The target is a bacterial DUF4168 domain-containing protein: MKRKIAGVFVGALLFLPIASAQSYAESLNSTTTTQMISLPKSDGLASPLELQQFAQAIKQLRKVEMETQKKMAEALKEEGLTPPRFQEIGQRQDNPDSPLTADISAKEQQQFDKALAKINQIQQDASPKQNRAVTFQGLTLERFNQIGRAIEQNPTLKRQLRDNL

The starting design is a 69-residue minibinder: MTKEELEKFLEENKEKLDKIEEKLPPMIMALYILAALAETEEEIEEVAKMAGSLLSRYFGGKYFPFFFS

The two are predicted to dock like this:
């Protein structure tokens, strides 16, 4: 098994159940004694420059995703499928119990296959853009993830990031 | 979609995320950061669309709800 679940970076993001994440964040935010701003001194993990680089990377990643979603929507339109129908057909092919509102004709199957091929290519083309969105700001991918984990654990940094997005 | 529904969706995919190889893809990090920050309906809808698009790509079921919604 080549999978090395050094899991630390994923585990750090997922230590808290998502269903309770809002309550946890609210508890942290309501604790005024922990709302101090520590911007002038890095606690050894993120400097003010690195936080700015991270915010710019997040902004660029959002742009890449919006462009990718637009291209995928255009590919569906070009092949004559609505997004809901594309999703319905795909779900049925992954799970025979998934309901269909109508049978899938041979023509519609061909439209689906062409649309899926285009969407897979669009997503593949997006990957290097996503990596460059981070590295062009001056962060390695590893450092970007480290900073993200630190922000997740710090309500003051979350608020700061929100203000800069 | 509500923020609670989004959070439940992301929690249900938590174990799949633990199976990603050694580095979290940067767009997945961005998804979780933006989900933690989302407050308005527009922000929540943006994150929901990202989640549908990105999690289906990385975890099977390329046709999650809210893809292109």
């Amino acid at each position: 098994m080549k999978r090395k679940i050094a899991g630390v970076f994923v585990g750090a993001l997922l230590f808290l159940p998502i269903a309770s994440a809002q309550s946890y964040a609210e508890s942290l935010n309501s604790t005024t004694t922990t709302q101090m701003i520590s911007l002038p001194k890095s606690d050894g993990l993120a400097s003010p420059l690195e936080l700015q680089q991270f915010a710019q990377a997040i902004k660029q990643l959002r742009k890449v995703e919006m462009e990718t979603q637009k291209k995928m929507a255009e590919a569906l339109k070009e092949e004559g499928l609505t997004p809901p129908r594309f999703q319905e057909i795909g779900q049925r092919q992954d799970n025979p119990d998934s309901p269909l509102t109508a049978d899938i004709s041979a023509k519609e199957q061909q439209q689906f296959d062409k649309a899926l091929a285009k969407i897979n290519q669009i997503q593949q083309d997006a990957s290097p853009k996503q990596n460059r969105a981070v590295t062009f700001q001056g962060l390695t991918l590893e450092r970007f993830n480290q900073i993200g984990r630190a922000i997740e654990q710090n309500p003051t940094l979350k608020r700061q990031l929100r203000d800069n997005l | 979609m509500t923020k609670e529904e989004l959070e439940k969706f992301l929690e249900e995919n938590k174990e799949k995320l633990d199976k990603i190889e050694e580095k979290l893809p940067p767009m997945i990090m961005a998804l979780y950061i933006l989900a933690a920050l989302a407050e308005t309906e527009e922000e929540i809808e943006e994150v929901a669309k990202m989640a549908g698009s990105l999690l289906s790509r990385y975890f099977g079921g390329k046709y999650f709800p809210f893809f292109f919604s």

The site is mostly helical. The binder's second helix lies against target L61, F144 and their neighbours, its third meets R62, E65 and R162, and its tail reaches toward M72 and F86. Every structure and binding effect here is computed, not measured. Each variant is compared with the reference, the best design so far.

What do K3L and E22M in helix 1 do together with E43P in helix 3?

Prediction: The variant comes out far behind. M22 gains contact with target N145, Q146 and R149, and position 3 stays off the interface. Binder E43 and E39 both lose their salt bridges to target R162. Proline may also disturb the helix, but no substitution is isolated.

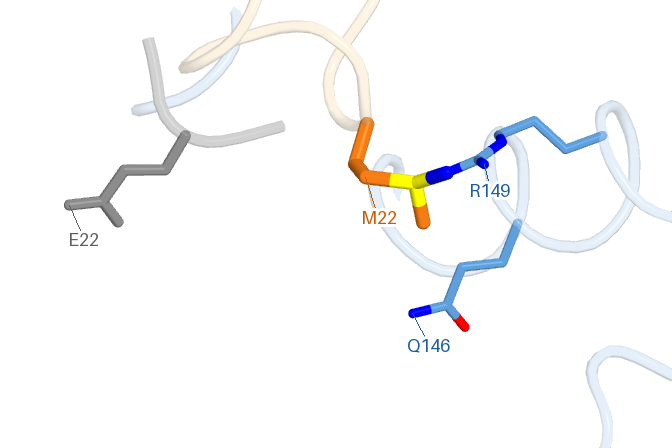
E22M near target Q146 and R149, with the old side chain gray, the new one orange and target residues blue. Throughout, dashed lines are the polar contacts of just the one model drawn; some don't hold up in repeat predictions, and the text doesn't count them.

What about F64E, in helix 4?

Prediction: It comes out about level. A backbone hydrogen bond to target Q87 gives way to one with Q91, while binder F68 loses target M72, L76 and P83. Gains and losses may cancel, and F64 stays.

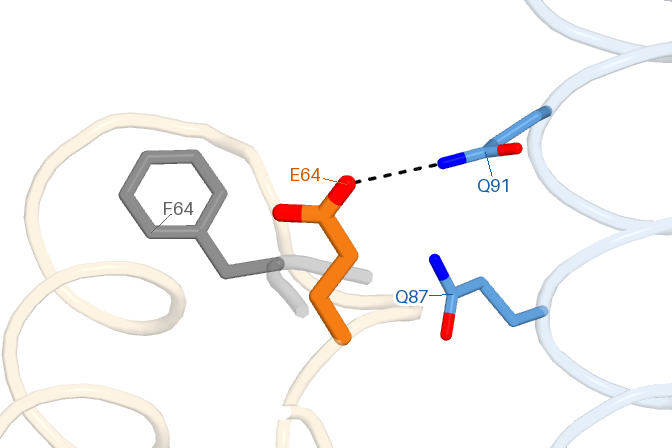
F64E with target Q87 and Q91.

How does M29Q, in helix 2, fare?

Prediction: It comes out ahead and becomes the reference. Like methionine, glutamine lies against target F144 and G148, but its amide also hydrogen-bonds to E152. That polar partner probably explains the gain.

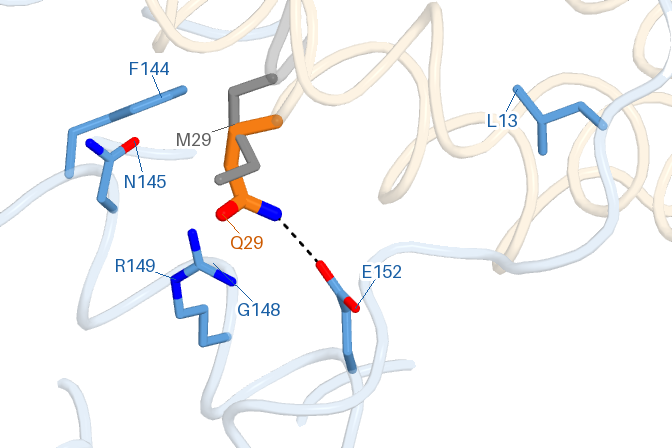
M29Q with target F144, N145, G148 and E152.

What happens with L24G, in the loop before helix 2?

Prediction: This variant pulls ahead and is carried forward. Leucine touched target S127, whereas glycine only grazes N145. The binder resettles, and its E21 forms a salt bridge with target R3. A more flexible loop may allow a better fit.

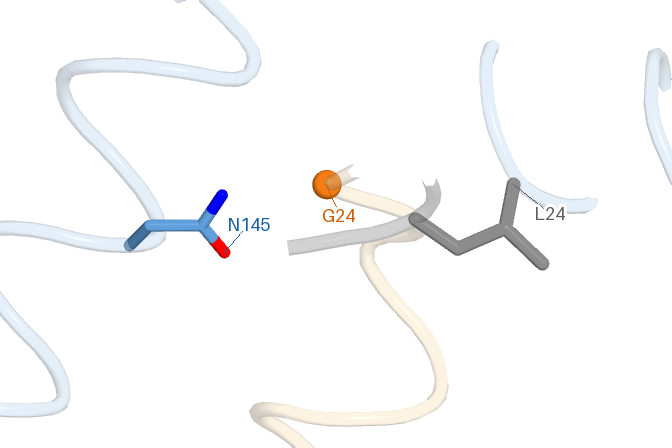
L24G near target N145, with the old binder overlaid on the new pose.

What follows from M27I in helix 2, with P65E and F67Q near the C-terminus?

Prediction: The combination comes out ahead and is the new reference. I27 keeps target L61 and Q130 but releases target E65, which now forms a salt bridge with binder R57. Q67 leaves target P83 for F86 and hydrogen-bonds to Q87 through the backbone. The binder's own E65 hardly reaches the target. The credit cannot be divided.

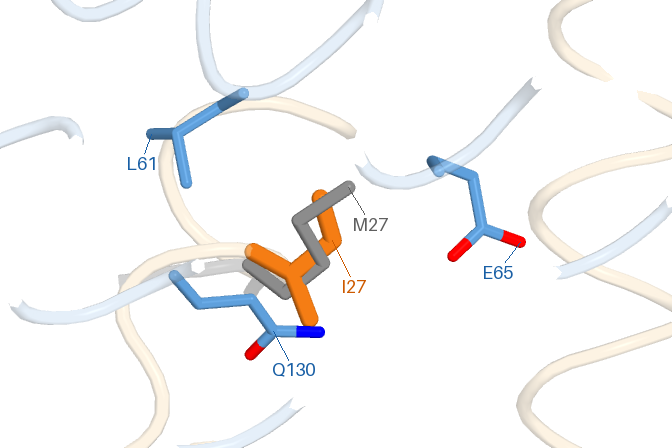
M27I with target L61, E65 and Q130.

How does E65F, in the binder's helix 4, compare?

Prediction: It falls behind. The ring reaches target Q69 and M72, but the binder moves, and its R57 loses both M72 and the salt bridge to target E65. The new packing seems not to repay that loss.

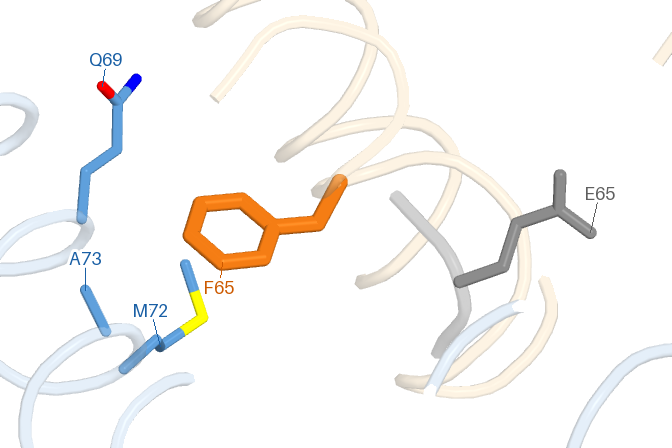
E65F with target Q69, M72 and A73.

What does R57I do in helix 3?

Prediction: The variant lands far behind. Arginine paired with target E65 and lay against M72 and Q123, whereas isoleucine keeps only Q123. This position apparently needs reach and positive charge.

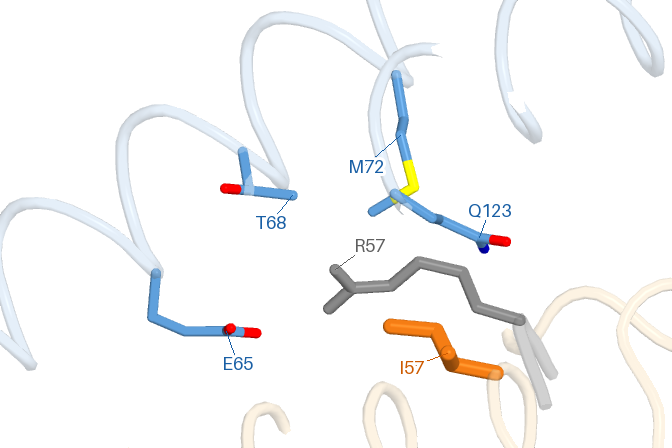
R57I with target E65, T68, M72 and Q123.

What about I33V in helix 2, with F64Y and E65A in helix 4?

Prediction: Together they finish about level and are not kept. The smaller V33 holds target F54 and G148 but loses I58 and I151. Y64 trades target F112 and L116 for Q87, and A65 remains peripheral.

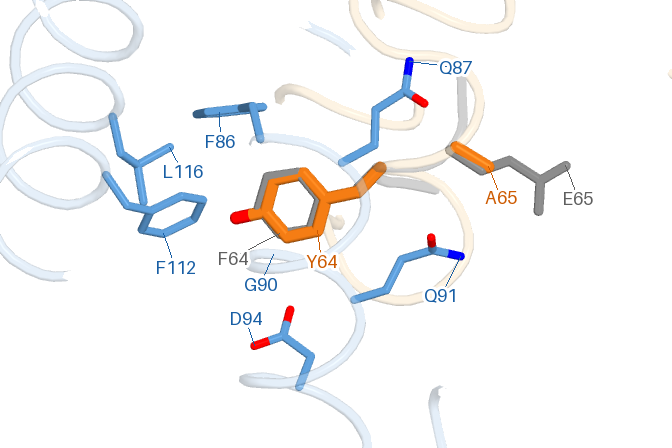
F64Y and E65A near target F86, Q87, G90 and Q91.

How does G60D fare, in the loop after helix 3?

Prediction: It comes out far behind. Either residue only brushes target D94, but binder G61 now loses its backbone hydrogen bond to D94, and binder F64 leaves target F86 and G90. The turn may need glycine's flexibility, or the two aspartates may repel.

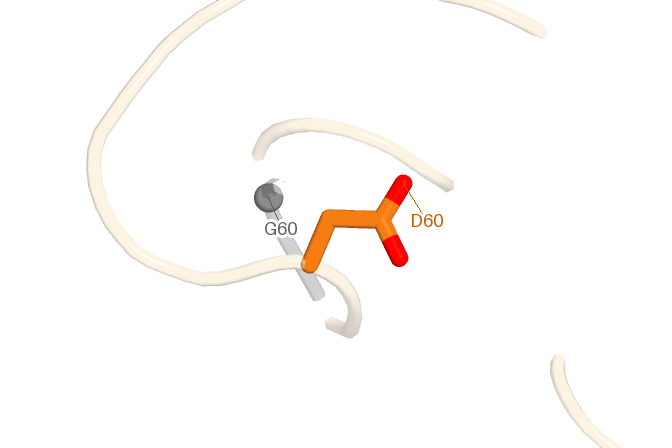
G60D, with no target residue close enough to draw.

What happens with P26M and Y32L in helix 2, plus F68H in the tail?

Prediction: The variant trails by a wide margin. M26 keeps most of proline's contacts, and position 32 remains marginal. F68 covered target M72, A73, L76, P83, F86 and I119, whereas histidine makes no lasting contact. Losing this nonpolar anchor is a likely cause, though it is not tested alone.

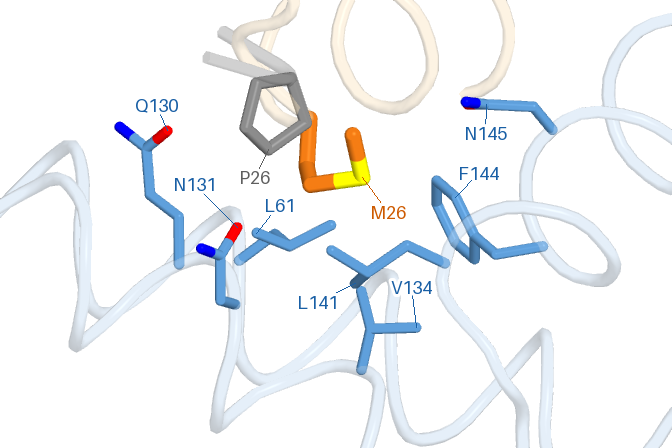
P26M with target L61, Q130, V134, L141 and F144.

What does I27R, in helix 2, bring?

Prediction: It ends up far behind. Arginine gains a salt bridge to target E65 but gives up L61, and the binder's Q29 and E43 lose their bonds to target E152 and R162. Nonpolar contact with L61, which both methionine and isoleucine supply, seems more valuable.

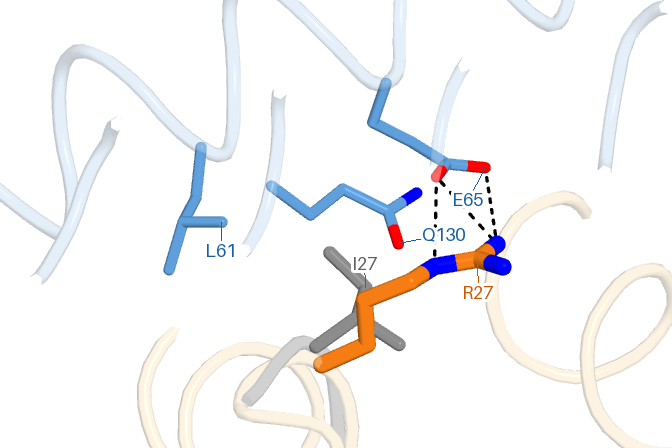
I27R with target L61, E65 and Q130.

How does L10K, in helix 1, compare?

Prediction: The variant drops far behind. Leucine rested against target I5, while lysine finds no steady partner. The binder shifts and its G61 loses target D94. Leucine may also help hold the binder's helices together.

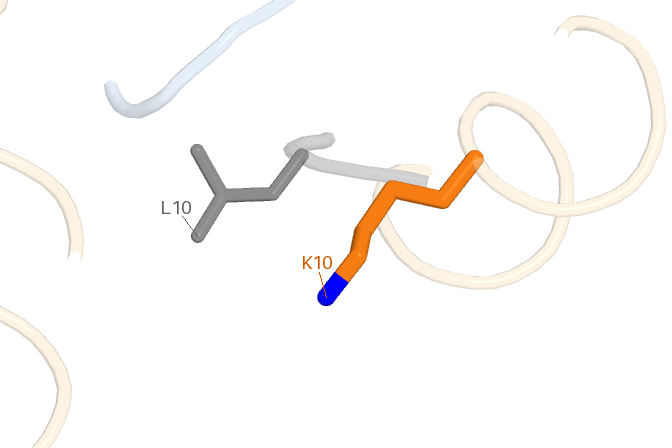
L10K, with no target residue close enough to draw.

What does F64Y do alone?

Prediction: It comes out even, so F64 remains. Tyrosine keeps target F86, G90 and Q91, and exchanges F112 and L116 for Q87. Either ring appears to suit this partly polar surface.

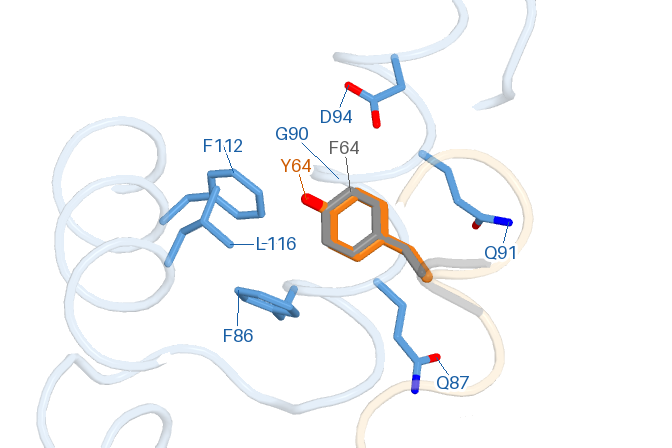
F64Y with target F86, Q87, G90, Q91, F112 and L116.

What about S69T, at the C-terminus?

Prediction: Little changes, and the reference stands. Both small hydroxyl side chains only skim target Q87, so the added methyl probably has little to do.

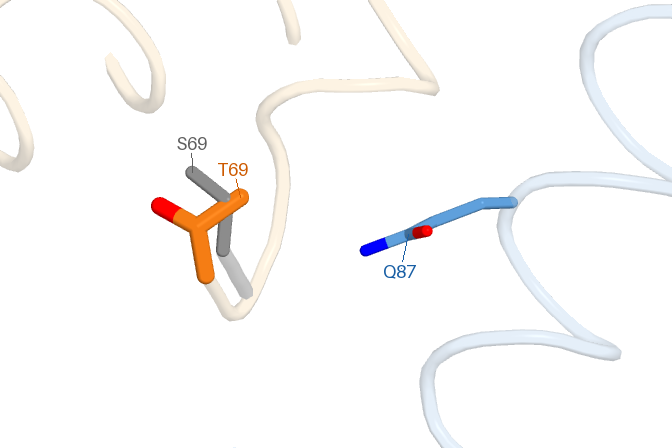
S69T with target Q87.

How does L10Q fare in helix 1?

Prediction: It comes out far behind. Glutamine touches target A6 instead of I5, and binder P26 and E46 lose packing against target L141 and R62. Since lysine also fares poorly, the likely problem is the loss of a hydrophobic side chain.

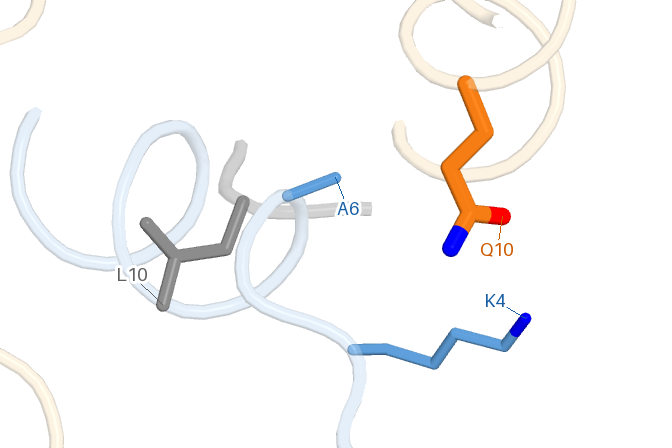
L10Q with target K4 and A6.

What does E39Q do, in the loop after helix 2?

Prediction: The variant draws level and is not adopted. The salt bridge to target R162 becomes a hydrogen bond, and the packing remains. A neutral partner may suffice because binder E43 still supplies a charge.

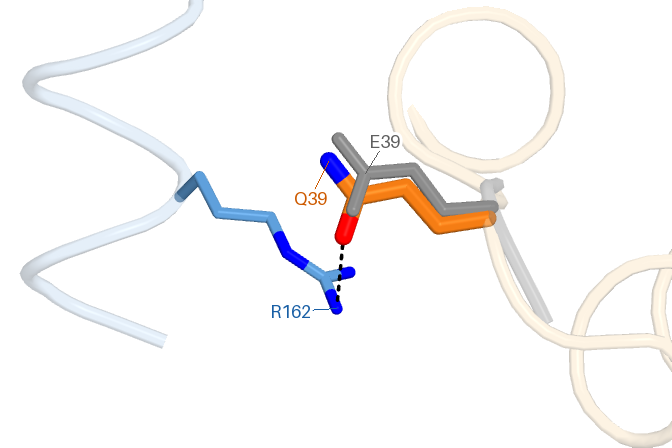
E39Q with target R162.

The best design carries L24G, M27I, M29Q, P65E and F67Q, and comes out far ahead of the start in the prediction, with a confidently modelled interface: MTKEELEKFLEENKEKLDKIEEKGPPIIQALYILAALAETEEEIEEVAKMAGSLLSRYFGGKYFEFQFS

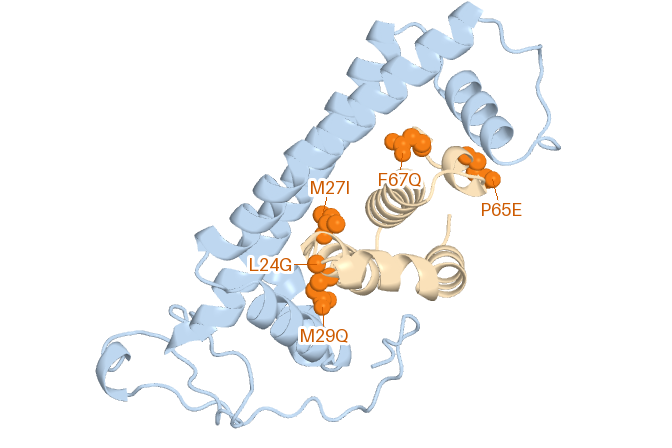
The final complex, with the target pale blue, the binder pale orange and side chains that differ from the start as orange spheres.

For this target, the predictions favor a nonpolar face on helix 2, with binder P26, I27, A30, I33 and L34 covering target F54, I58, L61 and F144. They also favor leucine at binder position 10 and, on less direct evidence, F68 on the patch around target M72 and F86. Position 64 takes either phenylalanine or tyrosine.

Around these anchors, the favored polar partners are binder Q29 for target E152 and binder R57 for target E65. Binder E43 and E46 pair with target R162 and R62, while position 39 can be acidic or an amide. Glycine suits binder loop positions 24 and 60.

The predictions argue against polar residues at binder position 10, arginine at 27, isoleucine at 57, aspartate at 60 and phenylalanine at 65. A new contact seems to help little when it costs established ones elsewhere.